# Design review: an antibody Fv against L-rhamnose mutarotase

The starting design is an antibody Fv that sits mainly on a helical stretch of bacterial L-rhamnose mutarotase. Every structure and reported effect here is computed, not measured.

Target sequence: MQKFGQVIRLKPEHYDEYVKAHAEVWPEVLAQIKASHIQNYSIFHHDGLLFAYFEYVGHDFEGDMAAMAADPITQKWWAWMKPMQQPLPEAGEAWWQNMEQVFELN

Starting design: VH: EVQLVESGGGLVQPGGSLRLSCAASGYLSKLPYLNWVRQAPGKGLEWVGWIAPVKGETTYAADFKRRFTFSLDTSKSTAYLQMNSLRAEDTAVYYCAKTPTLRFGGAGGEDVWGQGTLVTVSS VL: DIQLTQSPSSLSASVGDRVTITCSASQDILGLLNWYQQKPGKAPKVLIYFASYLYSGVPSRFSGSGSGTDFTLTISSLQPEDFATYYCQQYYGEPITFGQGTKVEIK

The two are predicted to dock like this:
Amino acid sequence: MQKFGQVIRLKPEHYDEYVKAHAEVWPEVLAQIKASHIQNYSIFHHDGLLFAYFEYVGHDFEGDMAAMAADPITQKWWAWMKPMQQPLPEAGEAWWQNMEQVFELN
Amino acid sequence: EVQLVESGGGLVQPGGSLRLSCAASGYLSKLPYLNWVRQAPGKGLEWVGWIAPVKGETTYAADFKRRFTFSLDTSKSTAYLQMNSLRAEDTAVYYCAKTPTLRFGGAGGEDVWGQGTLVTVSS
Amino acid sequence: DIQLTQSPSSLSASVGDRVTITCSASQDILGLLNWYQQKPGKAPKVLIYFASYLYSGVPSRFSGSGSGTDFTLTISSLQPEDFATYYCQQYYGEPITFGQGTKVEIK
């Protein structure tokens, strides 16, 4: 199992739209996330930043991400979501910035 | 980084069959989609279809659905396009391509095209 | 099928000119559109993906804009190496479709 903590900026004019959309995420998007072996996926907001946590329990991360990207409904969901977000400068080509895990209690 | 090289093009008679290969330098099985795109001499680009290797799904443009079949041999990192019942209007350069789409984490995907392979359907 | 109509079909321009090419989709495609450059005898290369994102290594004189059904590729200062045919391509719906192409000739 791999744990991911990620951060990205949410454009302030899109806050209400983003939160409303995530209260009722499209069922096909949720099904694809689960099919790609992602669990315990949460997104938190504070001061214009989105913090995501999720766990990956598959055996082929690259393949499972490829399967997610091959889902036409997920492509449409991302086409709606990504314009509301702003990558942090240090993220480089990664959209979400991966954060260092500094503590774990099992 | 993935590189793509098409092969198997050549001259074939109408009604004939031909199998094109798309050899990849990386893992084909980790691509969201692999496209087949063709271009008749002096004409625009035409999408033939795609294969989603991980999901095991194939989609064909309507005109090719009954005559063309995609397959994948992951052990050889090679995709195939089987073309049957060929017609003169199938004369084209055939490309395999990975084109940018949105991703979960990161910018768009990579843009990688093969050099193309010419298929000529003529008596 | 989603039809993409490019305008103009061809144009001639001088080095340094601003060039604008449009692509109109027959329905809303949510910005799921790429722009390609193709030179004679070569495979296409992407310039812009997701309507407005510049692909890595592409010169900054290229830009894309638009949303919904109407999209634009702009070359801010045409260079001799920009002689090519340009295609838009949507990936909102299957089948994937291309515009008919726009040939840019350098005078």
């Amino acid at each position: 199992m791999q744990k991911f903590g990620q951060v990205i900026r949410l454009k302030p004019e899109h806050y209400d739209e983003y939160v409303k959309a995530h209260a009722e995420v499209w069922p096909e998007v949720l099904a694809q996330i689960k099919a790609s072996h992602i669990q315990n996926y949460s997104i938190f907001h504070h001061d214009g930043l989105l913090f995501a946590y999720f766990e990956y329990v598959g055996h082929d991360f690259e393949g499972d991400m490829a399967a997610m990207a091959a889902d036409p409904i997920t492509q449409k969901w991302w086409a709606w979501m990504k314009p509301m977000q702003q990558p942090l400068p240090e993220a480089g080509e990664a959209w979400w910035q991966n954060m260092e895990q500094v503590f774990e209690l099992n | 980084e993935v590189q793509l090289v098409e092969s198997g093009g050549g001259l074939v008679q109408p009604g004939g069959s031909l199998r094109l290969s798309c050899a990849a330098s990386g893992y084909l099985s980790k691509l969201p989609y692999l496209n087949w795109v063709r271009q008749a001499p002096g004409k625009g680009l035409e999408w033939v279809g795609w294969i989603a290797p991980v999901k095991g799904e194939t989609t064909y443009a309507a005109d090719f659905k009954r005559r063309f079949t995609f397959s994948l041999d992951t052990s050889k990192s090679t995709a195939y396009l089987q073309m049957n019942s060929l017609r003169a209007e199938d004369t084209a350069v055939y490309y395999c391509a990975k084109t940018p789409t949105l991703r979960f984490g990161g910018a768009g995907g990579e843009d990688v095209w093969g050099q193309g392979t010419l298929v000529t359907v003529s008596s | 099928d989603i039809q993409l109509t490019q305008s103009p079909s061809s144009l001639s321009a001088s080095v340094g000119d601003r060039v604008t090419i449009t692509c109109s989709a027959s329905q809303d495609i949510l910005g799921l559109l790429n722009w390609y450059q193709q030179k004679p005898g070569k495979a296409p290369k992407v310039l812009i993906y997701f309507a407005s994102y510049l692909y890595s290594g592409v010169p900054s004189r290229f830009s894309g804009s638009g949303s919904g059904t109407d999209f634009t590729l702009t070359i801010s200062s045409l260079q001799p190496e920009d002689f090519a045919t340009y295609y838009c391509q949507q990936y909102y719906g299957e089948p994937i479709t291309f515009g008919q192409g726009t040939k840019v000739e350098i005078k």

Heavy-chain residues carry the prefix H:, light-chain residues L:, and target residues none. Numbering runs sequentially along each chain, not by an antibody scheme.

CDR-H1 and CDR-H2 cover the target from D60 to D71, with salt bridges at both ends. CDR-H3 lies along Q75 to K82 and sets H:F104 among aromatic and methionine side chains. The light chain touches K76, A79, P83 and W95. Each design is made from and compared with the current lead, initially this one.

## Design 1: L:F50V

L:F50, in CDR-L2, rests against A79 and P83. The L:F50V mutant should bind the target far less avidly than the current lead, and is dropped.

Valine keeps no steady target contact, probably because it is too short to reach the helix. In CDR-H3, H:F104 picks up I38, but H:A107 loses its backbone hydrogen bond with E93.

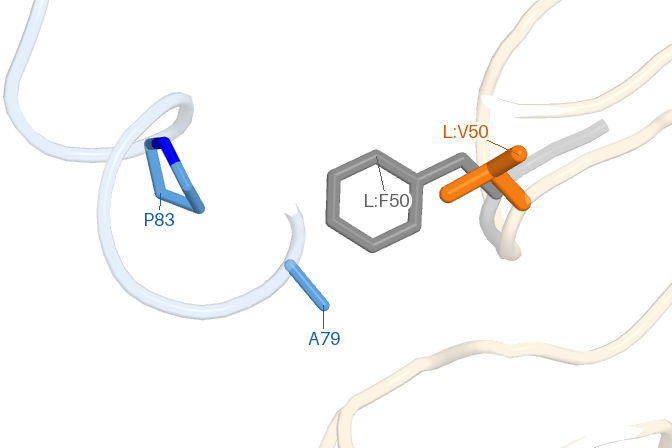
L:F50V beside A79 and P83, with the old side chain gray, the new one orange and target residues blue. In every panel, a dashed line is a polar contact in that particular model; the text follows the consensus of the predictions, so the two can differ.

## Design 2: H:F104L

H:F104, in CDR-H3, nestles among Y41, F54, M65, M68 and W78. Carrying H:F104L, the modelled complex appears much less stable than the current lead, so phenylalanine stays.

The variant cannot be placed reliably on the target. Leucine is also hydrophobic, so the inference is that this pocket needs the size and flat face of a ring.

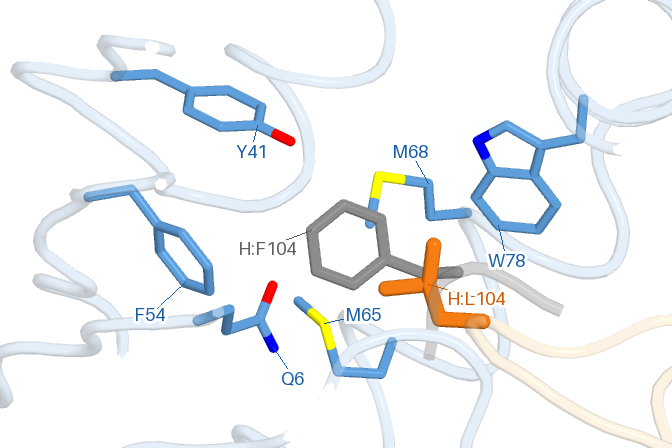
H:F104L with Q6, Y41, F54, M65, M68 and W78.

## Design 3: H:T101H

H:T101, in CDR-H3, only grazes Q75. The way I see it, H:T101H is a large predicted loss for binding, and it is left behind.

No dependable pose emerges, so there are no new contacts to read. A rigid, polar ring may fit poorly this close to the helix.

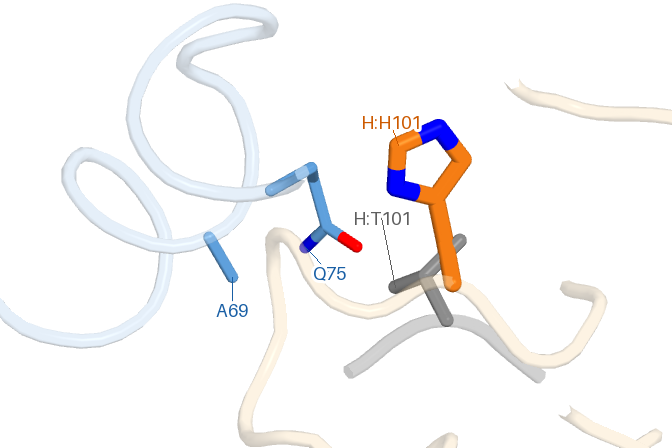
H:T101H laid onto the earlier design's pose, with A69 and Q75.

## Design 4: H:Y33V and L:L32R

H:Y33, in CDR-H1, lies against A70 and hydrogen-bonds to its backbone, while L:L32, in CDR-L1, touches A79. Here's the takeaway for H:Y33V with L:L32R: predicted binding deteriorates sharply, and neither edit is kept.

The binder's placement becomes uncertain. Valine lacks tyrosine's hydroxyl, and arginine brings a long, positive side chain near K76. Either could be responsible.

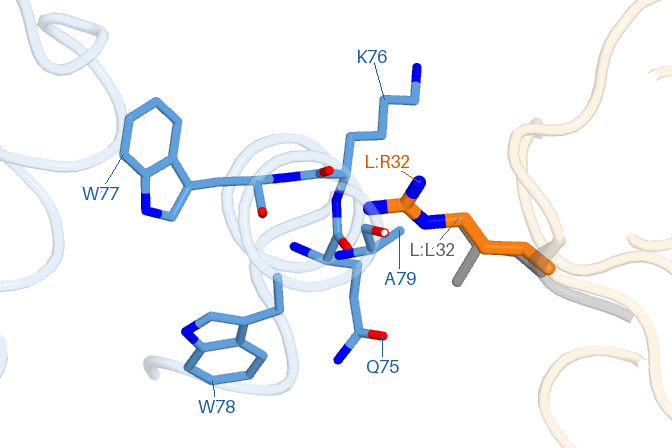
L:L32R laid onto the earlier design's pose, with Q75, K76, W77, W78 and A79.

## Design 5: H:K30R and H:L102V

H:K30, in CDR-H1, forms a salt bridge with D60 and leans on E62. H:L102, in CDR-H3, touches W78, A79 and K82, and its backbone hydrogen-bonds to Q75. Summary for H:K30R with H:L102V: a major predicted setback, and the lead is unchanged.

Arginine bridges to both D60 and E62, but valine retains only W78. H:F104 also loses M65 and M68, and H:K55 loses A70. The shorter, beta-branched valine may unseat CDR-H3, although this pair alone cannot assign blame.

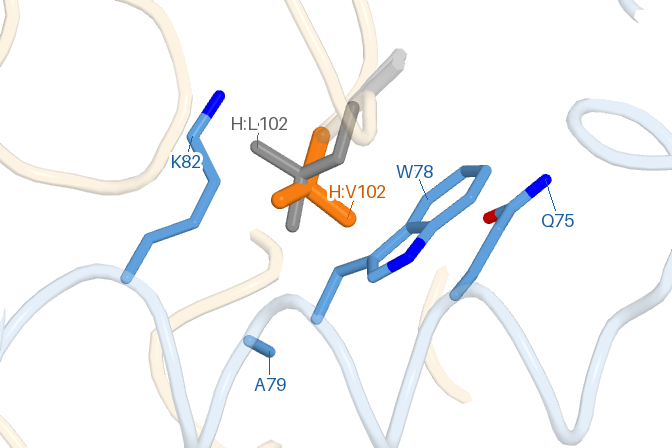
H:L102V with Q75, W78, A79 and K82.

## Design 6: H:K30R and H:R103T

H:K30 again starts out against D60 and E62, while H:R103, in CDR-H3, hydrogen-bonds to K82 through its backbone. The H:K30R, H:R103T mutant should bind the target more avidly than the current lead, and replaces it with both edits carried forward.

H:R30 makes its salt bridge with E62, H:T103 keeps the bond to K82, and H:A107 loses its bond with E93. These contacts do not explain the gain. Removing a positive charge near K82 may help.

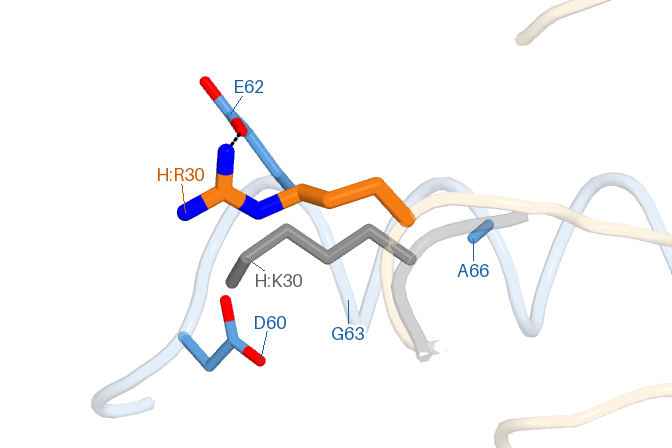
H:K30R with D60, E62, G63 and A66.

## Design 7: H:L102E and H:F104Y

In the current lead, H:L102 bonds to Q75 and covers W78, A79 and K82, while H:F104 touches F54, M65, M68 and W78. Carrying H:L102E and H:F104Y, the modelled complex appears far less stable than the current lead, and both are discarded.

Glutamate keeps Q75 and W78 and forms a salt bridge with K82, but loses A79. Tyrosine hydrogen-bonds to Q6 and keeps W78, but leaves F54 and both methionines. The new polar bonds apparently cannot pay for the lost hydrophobic packing, though each edit's share is unknown.

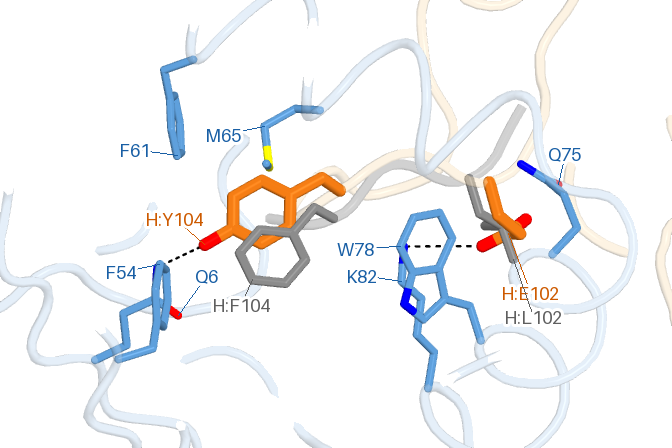
H:F104Y and H:L102E with Q6, F54, F61, M65, Q75, W78 and K82.

## Design 8: H:R30K

H:R30 lies against E62 and forms a salt bridge with it. The way I see it, H:R30K is a non-event for predicted binding, so the lead keeps arginine.

Lysine makes the same contacts, suggesting that either positive side chain serves. This reversion also isolates H:R103T as the likely source of the gain in design 6, and points to H:L102V as the trouble in design 5.

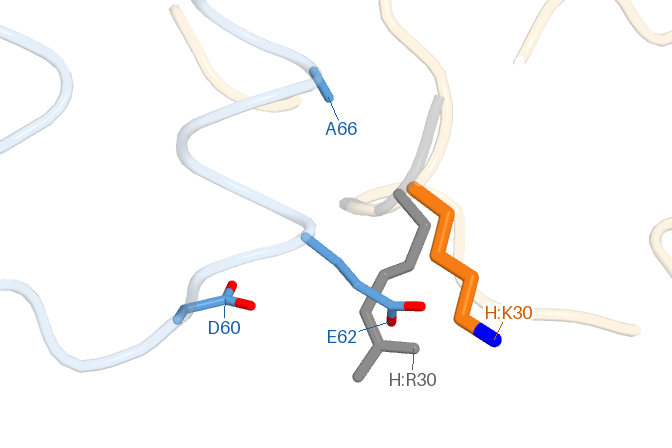
H:R30K with D60, E62 and A66.

## Design 9: L:L32Y

L:L32 sits against A79. Here's the takeaway for L:L32Y: predicted binding deteriorates badly, and leucine is retained.

Tyrosine touches Q75 and A79 and hydrogen-bonds to the Q75 backbone. Elsewhere, H:Y33 loses its hold on A70 and H:V54 leaves G63. The larger side chain seems to shift the Fv, buying local contacts at the heavy chain's expense.

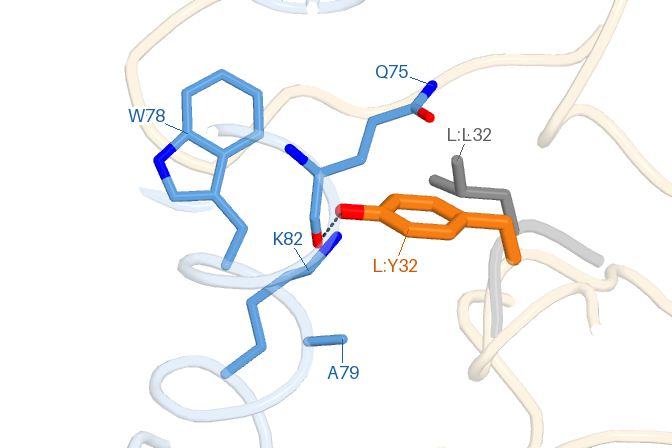
L:L32Y with Q75, W78, A79 and K82, the old binder laid onto the new pose.

## Design 10: H:L31P

H:L31, in CDR-H1, barely brushes A66. Summary for H:L31P: a severe predicted setback, not carried forward.

The variant has no trustworthy pose, which the loss of so faint a contact hardly explains. Proline restricts the backbone and removes its amide hydrogen, so placing one before H:P32 may distort the loop that presents H:R30 and H:Y33.

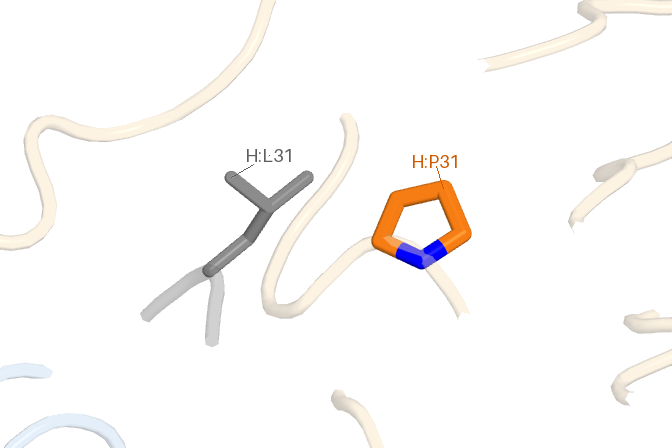
H:L31P laid onto the earlier design's pose, with no target residue close enough to draw.

## Design 11: H:T101I

H:T101 still makes only glancing contact with Q75. The H:T101I mutant should bind the target more avidly than the current lead, and takes its place.

Isoleucine settles against A69 and Q75. It keeps threonine's beta-branching while adding nonpolar reach, so it plausibly fills a small gap that histidine's polar ring does not suit.

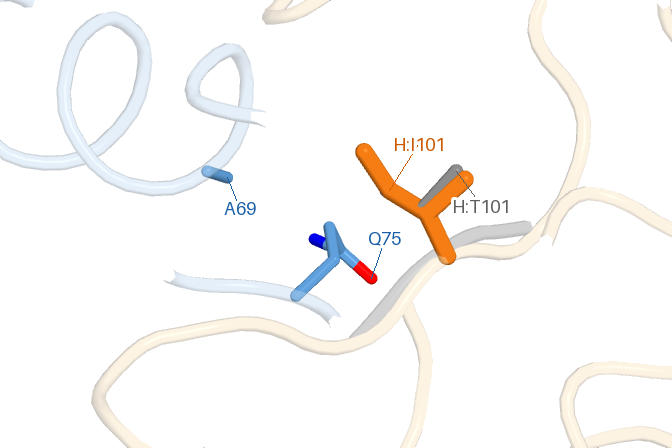
H:T101I with A69 and Q75.

## Design 12: H:G105S

H:G105, in CDR-H3, shares a backbone-to-backbone hydrogen bond with W95. Carrying H:G105S, the modelled complex appears about as stable as the current lead, which stays in place.

Serine preserves that bond and adds nothing. The position evidently tolerates a side chain, but this one may be too short to engage the target.

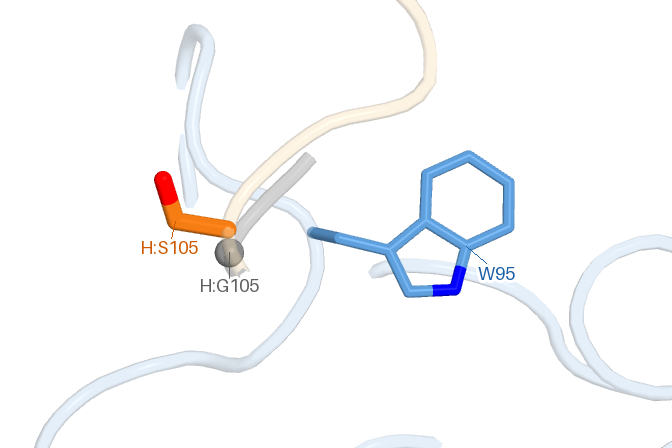
H:G105S with W95.

## Design 13: H:G105N

H:G105 again offers only its backbone bond with W95. The way I see it, H:G105N is a predicted gain for binding, and it becomes the current lead.

Asparagine keeps that bond, lies against W95 and W96, and hydrogen-bonds to the W96 backbone. Its amide probably reaches a part of this target loop that serine cannot.

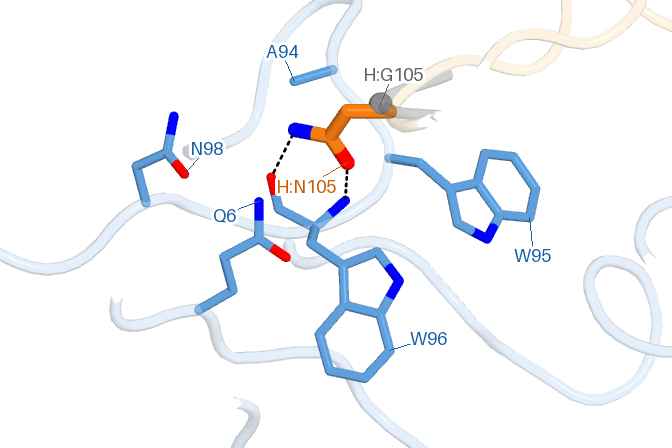
H:G105N with Q6, A94, W95, W96 and N98.

## Design 14: L:L30F

L:L30, in CDR-L1, touches K76 and A79 in the current lead. Here's the takeaway for L:L30F: predicted binding holds roughly steady, and the edit is not adopted.

Phenylalanine only skims A79, and H:R30 loses a salt bridge that it makes with D60 in this lead. Neither contact change seems to matter much.

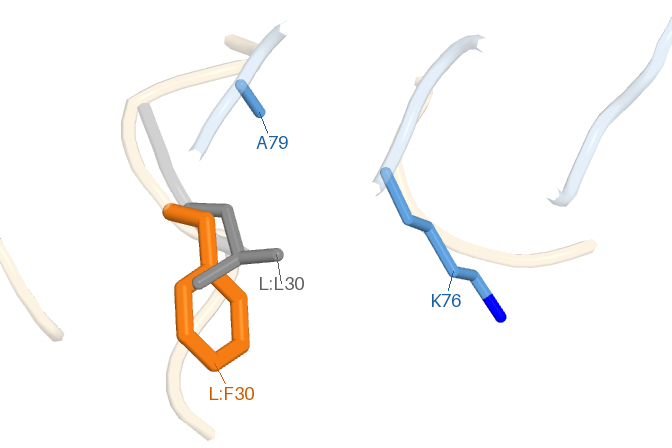
L:L30F with K76 and A79.

## Design 15: H:K55L and H:L102Y

H:K55, in CDR-H2, hydrogen-bonds to Q32, forms a salt bridge with D71 and lies along A67 and A70. H:L102 holds Q75, W78, A79 and K82. Summary for H:K55L with H:L102Y: a large predicted setback, so neither is kept.

H:L55 retains the alanines but loses both polar bonds. H:Y102 keeps its predecessor's contacts, yet H:N105 and H:A107 stop resting against W95, and H:G106 loses a backbone bond to K82. The missing charge and a crowded CDR-H3 are both plausible causes.

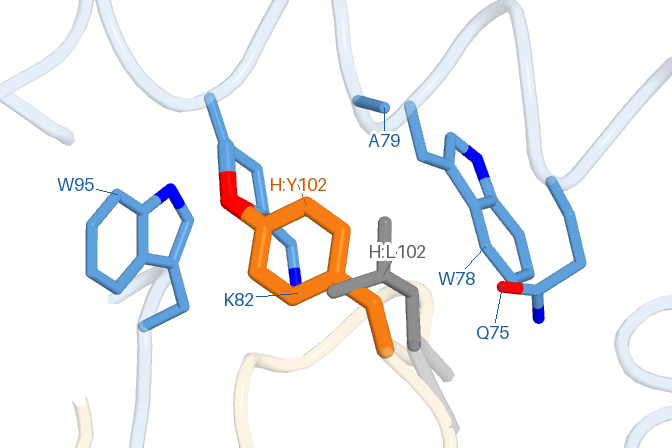
H:L102Y with Q75, W78, A79, K82 and W95.

## The best design and what the target wants

Design 13 is the best overall, carrying H:K30R, H:T101I, H:R103T and H:G105N with the light chain unchanged. It is predicted to bind far better than the start, with a confidently modelled interface.

Final design: VH: EVQLVESGGGLVQPGGSLRLSCAASGYLSRLPYLNWVRQAPGKGLEWVGWIAPVKGETTYAADFKRRFTFSLDTSKSTAYLQMNSLRAEDTAVYYCAKTPILTFNGAGGEDVWGQGTLVTVSS VL: DIQLTQSPSSLSASVGDRVTITCSASQDILGLLNWYQQKPGKAPKVLIYFASYLYSGVPSRFSGSGSGTDFTLTISSLQPEDFATYYCQQYYGEPITFGQGTKVEIK

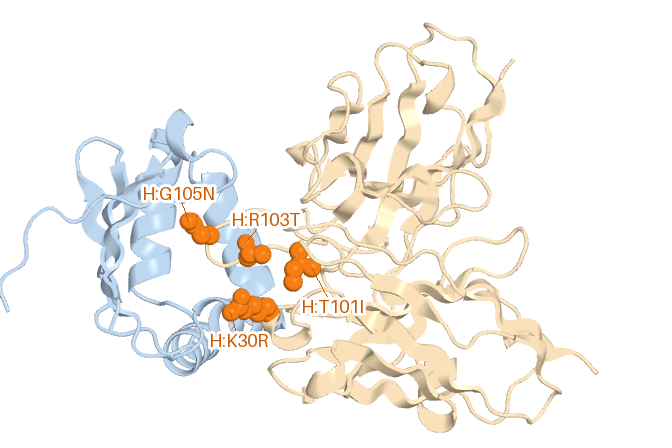
The whole final complex, with the target pale blue, the binder pale orange and side chains that differ from the start as orange spheres.

The predictions favor a hydrophobic center in CDR-H3: phenylalanine at H:104 among I38, F54, M65, M68 and W78, and isoleucine at H:101 against A69 and Q75. Leucine remains the choice at H:102, though its alternatives appear only in paired edits. Threonine is favored over arginine at H:103 near K82, and asparagine at H:105 engages W95 and W96.

Around that center, they favor aromatic L:F50 over A79 and P83 and compact L:L32 beside A79. Either lysine or arginine serves at H:30 by D60 and E62, and L:30 accepts leucine or phenylalanine. H:Y33 at A70 and H:K55 at Q32 and D71 look worth keeping, though neither is changed alone.

The predictions argue against shrinking the aromatics at H:104 and L:50, adding bulk at L:32, and placing histidine at H:101 or proline at H:31. A new hydrogen bond or salt bridge appears to be a poor trade here when it displaces existing hydrophobic packing.